# Designing a minibinder against RusA

The target is the crossover junction endodeoxyribonuclease RusA.

Target sequence: MIHLTLPYPPTVNHYWGTAGKRRYIKPDGIKFRNAVVAIVLQNKADKKLSERVMVDIKAYMPDRRKRDLDNINKAIFDALIHSGVILDDEQIDVLHSERKEVIKGGRIELSISKLGA

Starting binder, the first template: QKFDEERKDELLDKRDKALKSGDDDAIDKVRKDFLKEANKFVDEDIIERFEEVFDEGSDGVDEFLKEEGLDLAAFYYLIMYVNVMRNFDDFMNQ

In silico complex, binder last:
Amino acid sequence: MIHLTLPYPPTVNHYWGTAGKRRYIKPDGIKFRNAVVAIVLQNKADKKLSERVMVDIKAYMPDRRKRDLDNINKAIFDALIHSGVILDDEQIDVLHSERKEVIKGGRIELSISKLGA
Amino acid sequence: QKFDEERKDELLDKRDKALKSGDDDAIDKVRKDFLKEANKFVDEDIIERFEEVFDEGSDGVDEFLKEEGLDLAAFYYLIMYVNVMRNFDDFMNQ
Repeated sequence: MIHLTLPYPPTVNHYWGTAGKRRYIKPDGIKFRNAVVAIVLQNKADKKLSERVMVDIKAYMPDRRKRDLDNINKAIFDALIHSGVILDDEQIDVLHSERKEVIKGGRIELSISKLGA
Repeated sequence: QKFDEERKDELLDKRDKALKSGDDDAIDKVRKDFLKEANKFVDEDIIERFEEVFDEGSDGVDEFLKEEGLDLAAFYYLIMYVNVMRNFDDFMNQ
């Protein structure tokens, strides 16, 4: 089982951008992705899990604004793949997601566990 | 020399503008600015070695940090440097 505390991810519009037909990652996306890489490396969580997994997300919201709980999933999965925790978000068979209380700036408490044999 | 969050934000904003412009000269200038900023913390030879060690993951990175005596600020910047350079390459290959 892997446990990680992550910063709250930026919104999709602040994560990815386009320049003509090309995609790139915006400054807030780079900051989030780099923070996750550093956390993963420091916790030795770059296990490159190839098994089927369950991902548990506890989202401590950054403020009281209305936000869809699942809007953060793409940024989190992207960072988990990029940092080498998992190989592909297709391997996620169970996703548990829970809205928690507001903390200034927000926080993500993340658990990743292998599913059975 | 201490890691400077304001300088990092400036470089990331310059990167965003350069990528949006599609101007290869502007992109090249920003790539050089990121290297120049990294060179304030570590020699270019160490940066190149970190890029190789980065692909080994946490196993190689931990040993590298001990051998070179790098602090967390330099470590964080090197991670950003590698990722930013690879994103430049990915953008250019589209």

All structures and binding effects described here are computed predictions, not measurements.

## 1. S58P and F91M

What happens when the binder takes S58P in helix 4 and F91M in helix 5?

Predicted affinity is far lower, and the template stays. In the template, S58 touches target L41 and K44 and hydrogen-bonds to D46, while F91 rests against target A19, R22 and Y24. Proline lacks serine's hydrogen-bond donors and methionine lacks a ring, but the variant cannot be placed reliably on the target, and either mutation could be responsible.

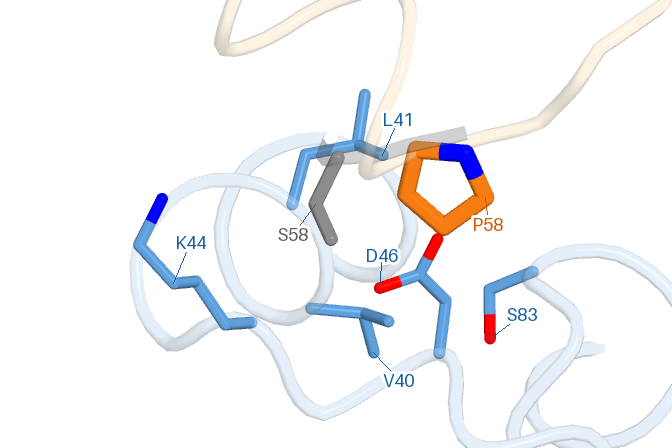
S58P overlaid on the template's pose near target L41, K44 and D46, with the old side chain gray, the new one orange and target residues blue. Throughout, dashed lines are the polar contacts of just the one model drawn; some don't hold up in repeat predictions, and the text doesn't count them.

## 2. N83D

How does a negative charge fare at position 83 in helix 5?

N83D is expected to enhance affinity, and the variant becomes the template. Aspartate keeps the hydrogen bonds to target N34 and H82 and adds a salt bridge with target R33, a plausible source of the gain. Binder V61 also comes to rest on target L41.

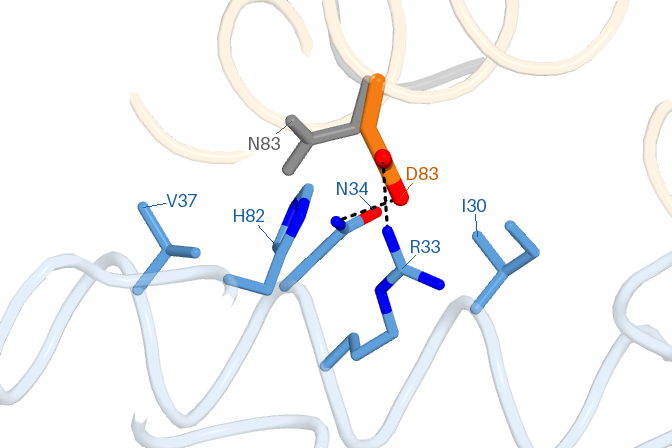
N83D beside target R33, N34 and H82.

## 3. K8Q

Does removing a charge from helix 1 with K8Q matter?

Predicted affinity is essentially unchanged, so the mutation is not kept. K8 has no lasting contact with the target, and glutamine only grazes target K31.

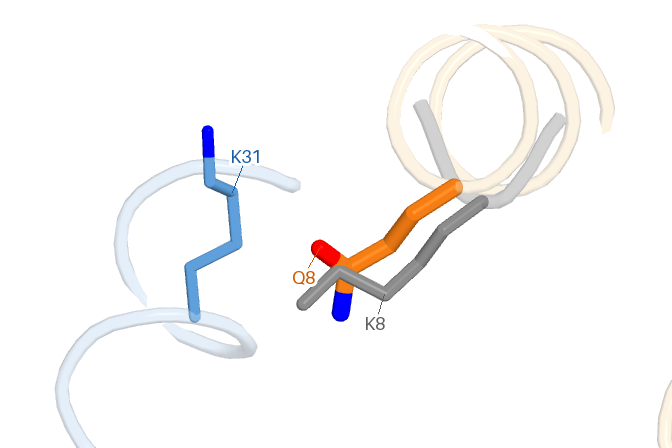
K8Q near target K31.

## 4. F91Y and Q94H

What do F91Y and Q94H do together at the binder's C-terminal end?

The variant is expected to be a much weaker binder and is dropped. Tyrosine still meets target R22 and Y24, but touches R23 in place of A19. Histidine loses Q94's packing on target R22 and its hydrogen bond to the R23 backbone. Contacts from binder V61 to target L41 and binder I79 to target N34 also vanish. The two mutations' effects cannot be separated.

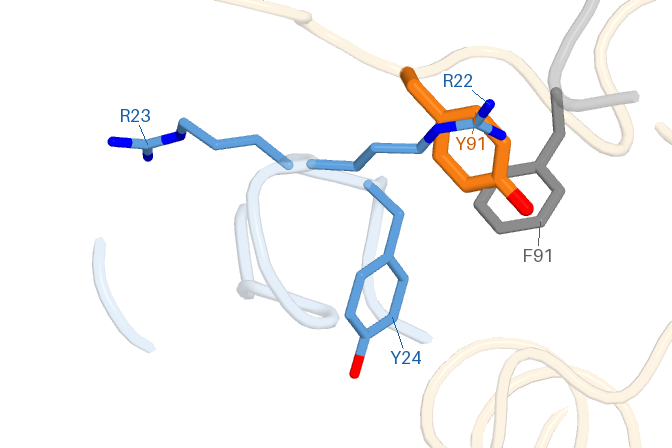
F91Y by target R22, R23 and Y24, with the old binder overlaid on the new pose.

## 5. N87W

What follows from placing a large aromatic in helix 5 with N87W?

This mutation is expected to reduce affinity sharply and is discarded. N87 lightly brushes target I25, I30 and R33, whereas tryptophan packs against target Y24 and I25. The contacts alone do not explain the loss, though the ring may be too bulky for this partly polar site.

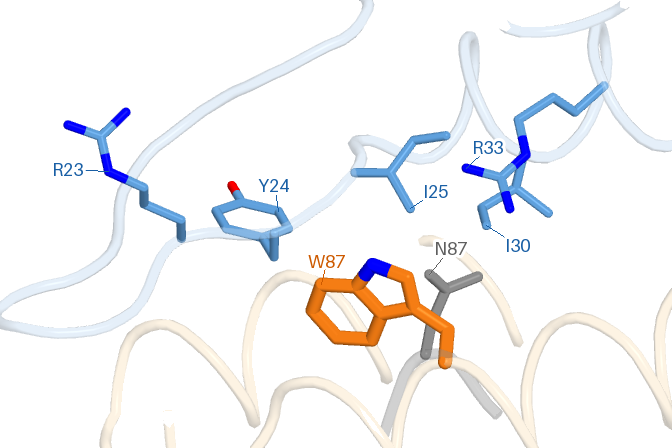
N87W among target Y24, I25, I30 and R33.

## 6. Q94M

How does methionine compare with glutamine as the binder's last residue?

With Q94M, predicted affinity is much lower, and the template is retained. Methionine lies against target R22 and R23 but loses the hydrogen bond to the R23 backbone. That bond appears important, and a new one from binder N87 to target R33 does not compensate.

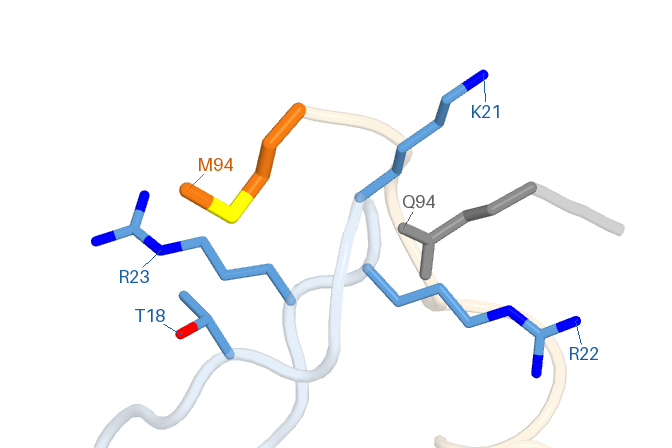
Q94M near target R22 and R23, with the old binder overlaid on the new pose.

## 7. D55E

What is the effect of lengthening an acid in helix 3 with D55E?

Affinity is expected to stay about the same, and D55 remains. Aspartate makes no persistent target contact, and glutamate only just reaches target K48, without forming a salt bridge.

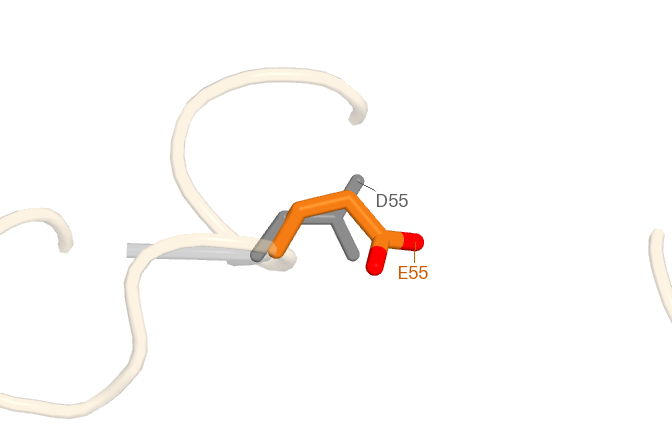
D55E, with no target residue close enough to draw.

## 8. F91I

What happens when F91I exchanges an aromatic ring for a branched side chain?

A much weaker binder is expected, so F91 stays. Isoleucine touches target R22 and R23 but gives up A19 and Y24. Binder Q94 also loses its hold on target R22 and the R23 backbone. The flat ring probably both covers this strand surface and positions the binder's tail.

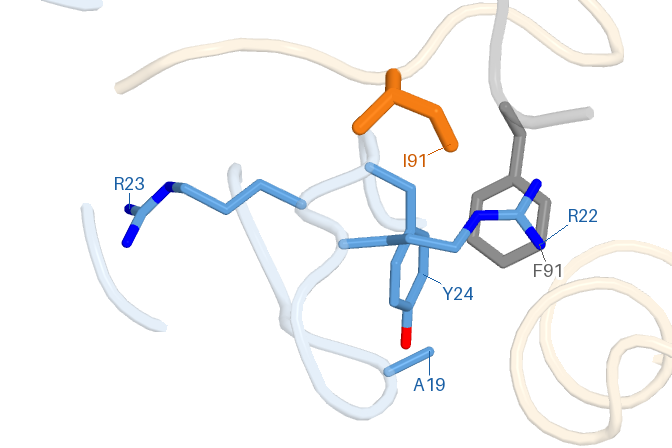
F91I facing target A19, R22, R23 and Y24.

## 9. L12F

How does helix 1 respond to the larger side chain of L12F?

Predicted affinity is lower, and the variant is set aside. Leucine contacts target P27, I30 and K31, and phenylalanine keeps only the first two. Binder R15 also loses target I30, and binder D16 loses target P27, suggesting that the rigid ring disturbs its neighbors' fit.

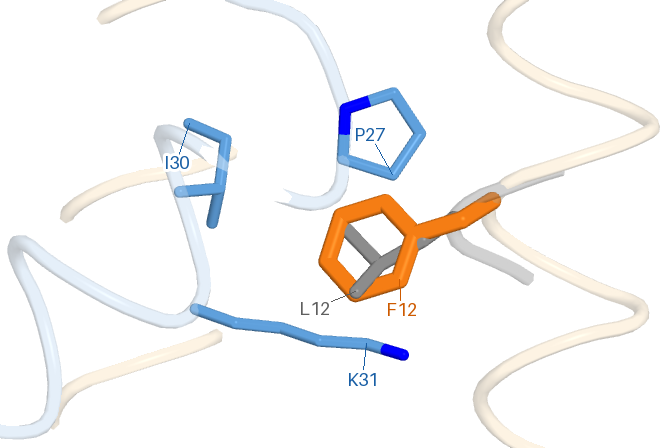
L12F against target P27, I30 and K31.

## 10. R15M

What comes of replacing a charged residue in helix 1 through R15M?

The variant is expected to be a stronger binder and takes over as the template. Arginine hydrogen-bonds to the backbone of target I25 and touches I30. Methionine packs on target P27 and I30, a nonpolar patch that probably suits it better. Binder N87 now packs on target I25 and supplies the hydrogen bond to its backbone.

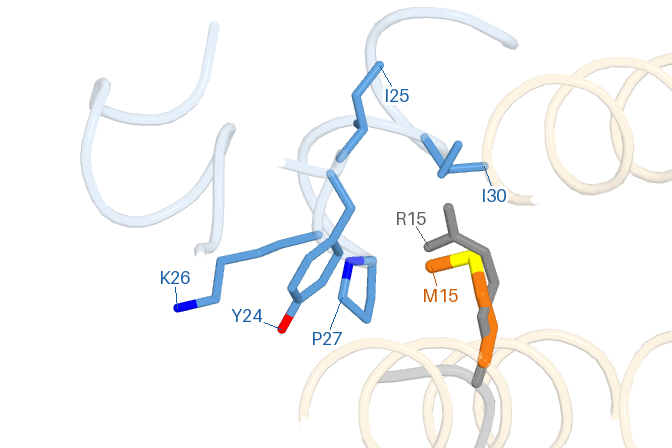
R15M beside target I25, P27 and I30.

## 11. L12M

How does a flexible side chain do at position 12?

L12M leaves predicted affinity about level and is not adopted. Like phenylalanine, methionine touches target P27 and I30 but not K31. Losing that contact therefore seems tolerable, which points to shape as the problem with L12F.

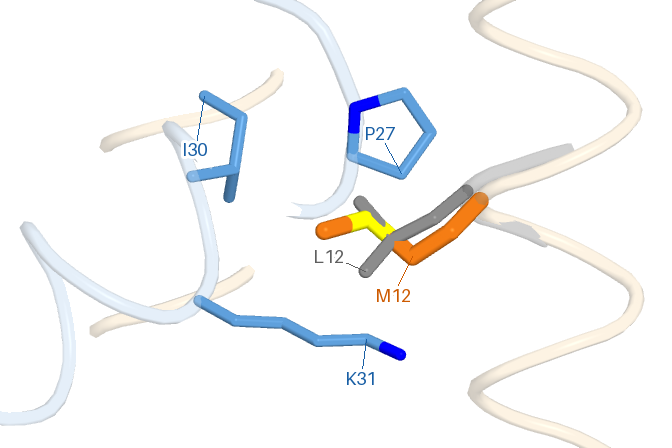
L12M near target P27, I30 and K31.

## 12. D83E

Does the extra methylene of D83E make a difference?

No appreciable change in affinity is expected, and the template keeps D83. Glutamate retains the packing and hydrogen bond with target H82 but loses I30 and N34, while binder F75 gains target Q42. Position 83 seems to accommodate polar side chains of different lengths.

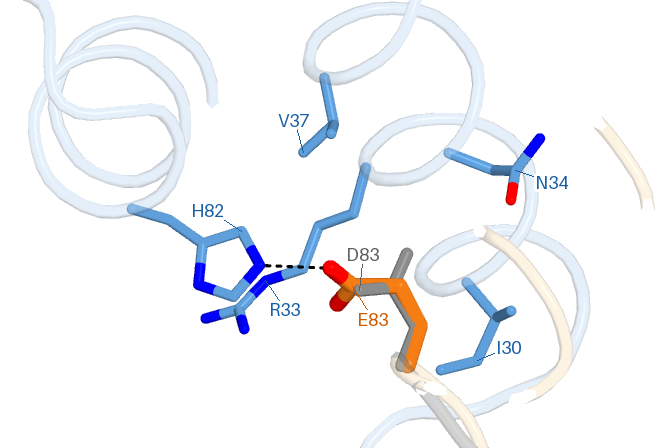
D83E near target I30, N34 and H82.

## 13. F54M and F91Q

What results from replacing two phenylalanines, with F54M in helix 3 and F91Q in helix 5?

The pair is expected to reduce affinity and is not carried forward. Position 54 shifts from target V37 to L41. Glutamine keeps target R22 and Y24 and hydrogen-bonds to the R23 backbone, but loses A19. Binder D83 trades target H82 for a salt bridge with R33. Either lost ring could account for the decline.

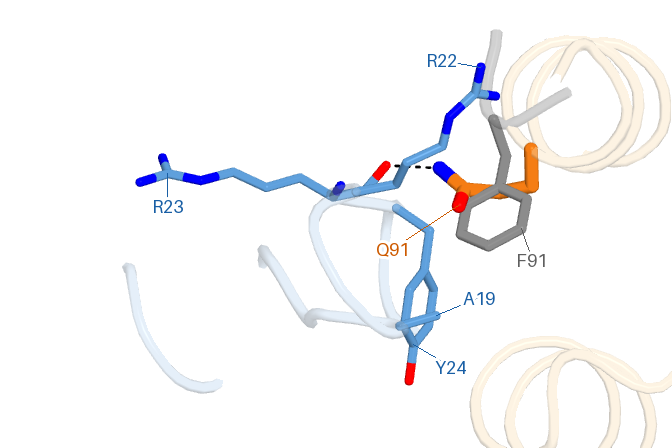
F91Q by target A19, R22, R23 and Y24.

## 14. M80P

What does a proline do inside helix 5?

Predicted affinity barely moves with M80P, and the template stands. Packing on target N34 replaces a hydrogen bond from M80's backbone to that residue. Target A38 loses binder Y76 but gains binder F75. Proline often strains helices, yet no penalty is apparent here.

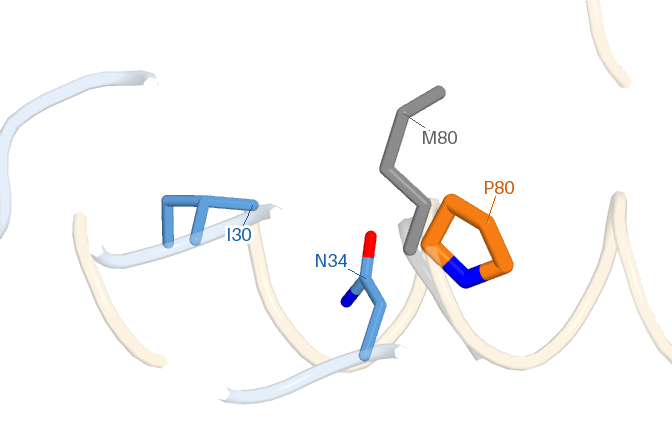
M80P near target I30 and N34.

## 15. M80S and D83N

How does M80S fare together with D83N, which restores the starting asparagine?

Predicted affinity is higher, and this variant is the new template. Serine hydrogen-bonds to target N34, which M80 reached through its backbone. N83 keeps aspartate's hydrogen bonds to target N34 and H82, and binder F75 gains target A38 and Q42. A small hydroxyl may suit the N34 amide, but neither mutation can be credited alone. A charge at 83 evidently is not required.

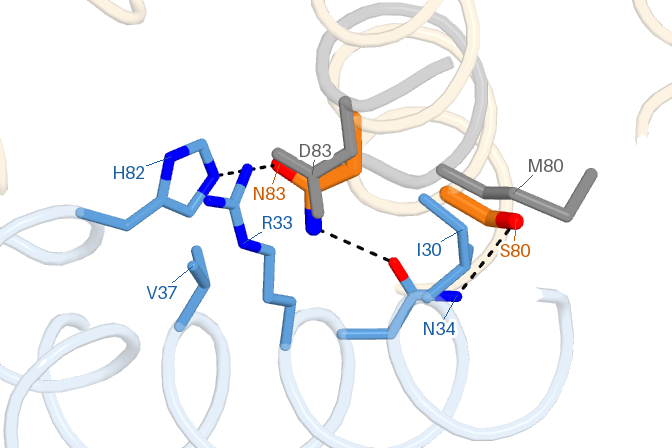
M80S and D83N near target R33, N34 and H82.

## 16. K17A and K36D

What happens when K17A in helix 1 and K36D in helix 2 make the binder more negative?

The variant is expected to bind about as well as the template, and neither mutation is kept. Neither position holds a contact with the target before or after, which probably explains the indifference.

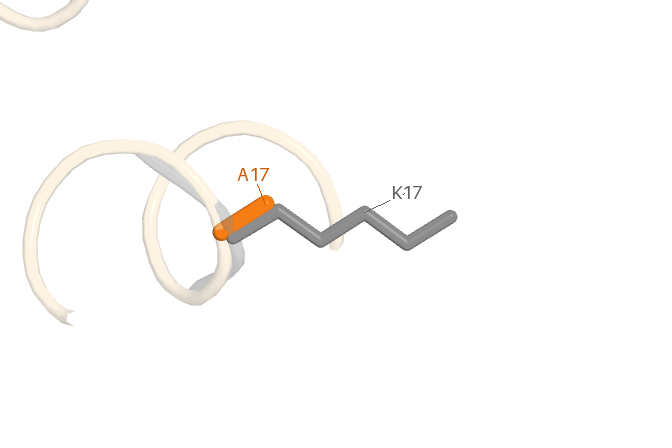
K17A, with no target residue near enough to show.

## 17. I79V

What is the effect of trimming one carbon from helix 5 with I79V?

Predicted affinity is much the same, so I79 stays. Isoleucine touches target N34, V37 and A38, while valine reaches only V37. That remaining hydrophobic contact may be enough.

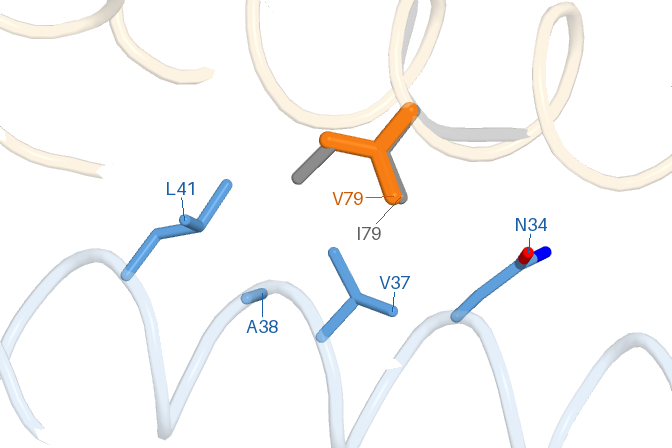
I79V facing target N34, V37 and A38.

## What RusA wants from a binder

The best design is variant 15, which differs from the start by R15M and M80S and is expected to be a far stronger binder.

Final sequence: QKFDEERKDELLDKMDKALKSGDDDAIDKVRKDFLKEANKFVDEDIIERFEEVFDEGSDGVDEFLKEEGLDLAAFYYLISYVNVMRNFDDFMNQ

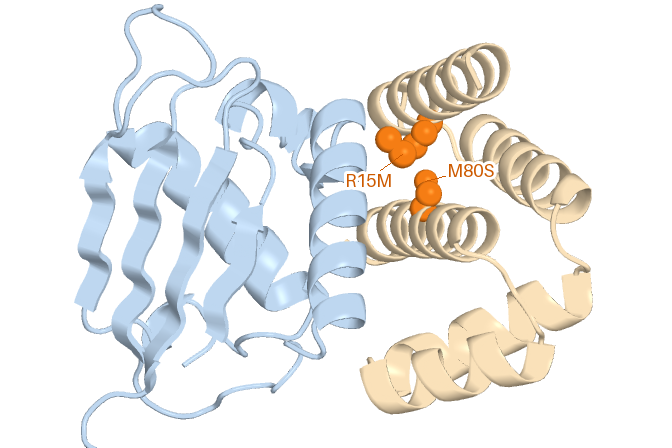
The final complex, with the target pale blue, the binder pale orange and the side chains that differ from the start as orange spheres.

The predictions favor nonpolar, nonaromatic side chains at binder positions 12 and 15 against target P27 and I30. Nearby, binder D9 pairs with target K31, and binder D16 and L19 meet target Y24. On the target's strands, they favor binder F91 over A19, R22 and Y24, with binder N87 and Q94 hydrogen-bonding to the backbones of target I25 and R23.

Along the target's helix, binder F54, V61, F75, Y76 and I79 cover V37, A38 and L41, while the polar binder residues S80 and N83 engage target N34 and H82. Binder S58 hydrogen-bonds to target D46, and binder D62 pairs with target K44. Several of these positions are never varied, so their role is inferred from the modelled contacts.

The predictions argue against bulky rings at binder positions 12 and 87 and against replacing F91 or Q94. Proline at 58 is suspect, though never tested alone. Mutations at positions that hardly reach the target, namely 8, 17, 36 and 55, offer no predicted gain.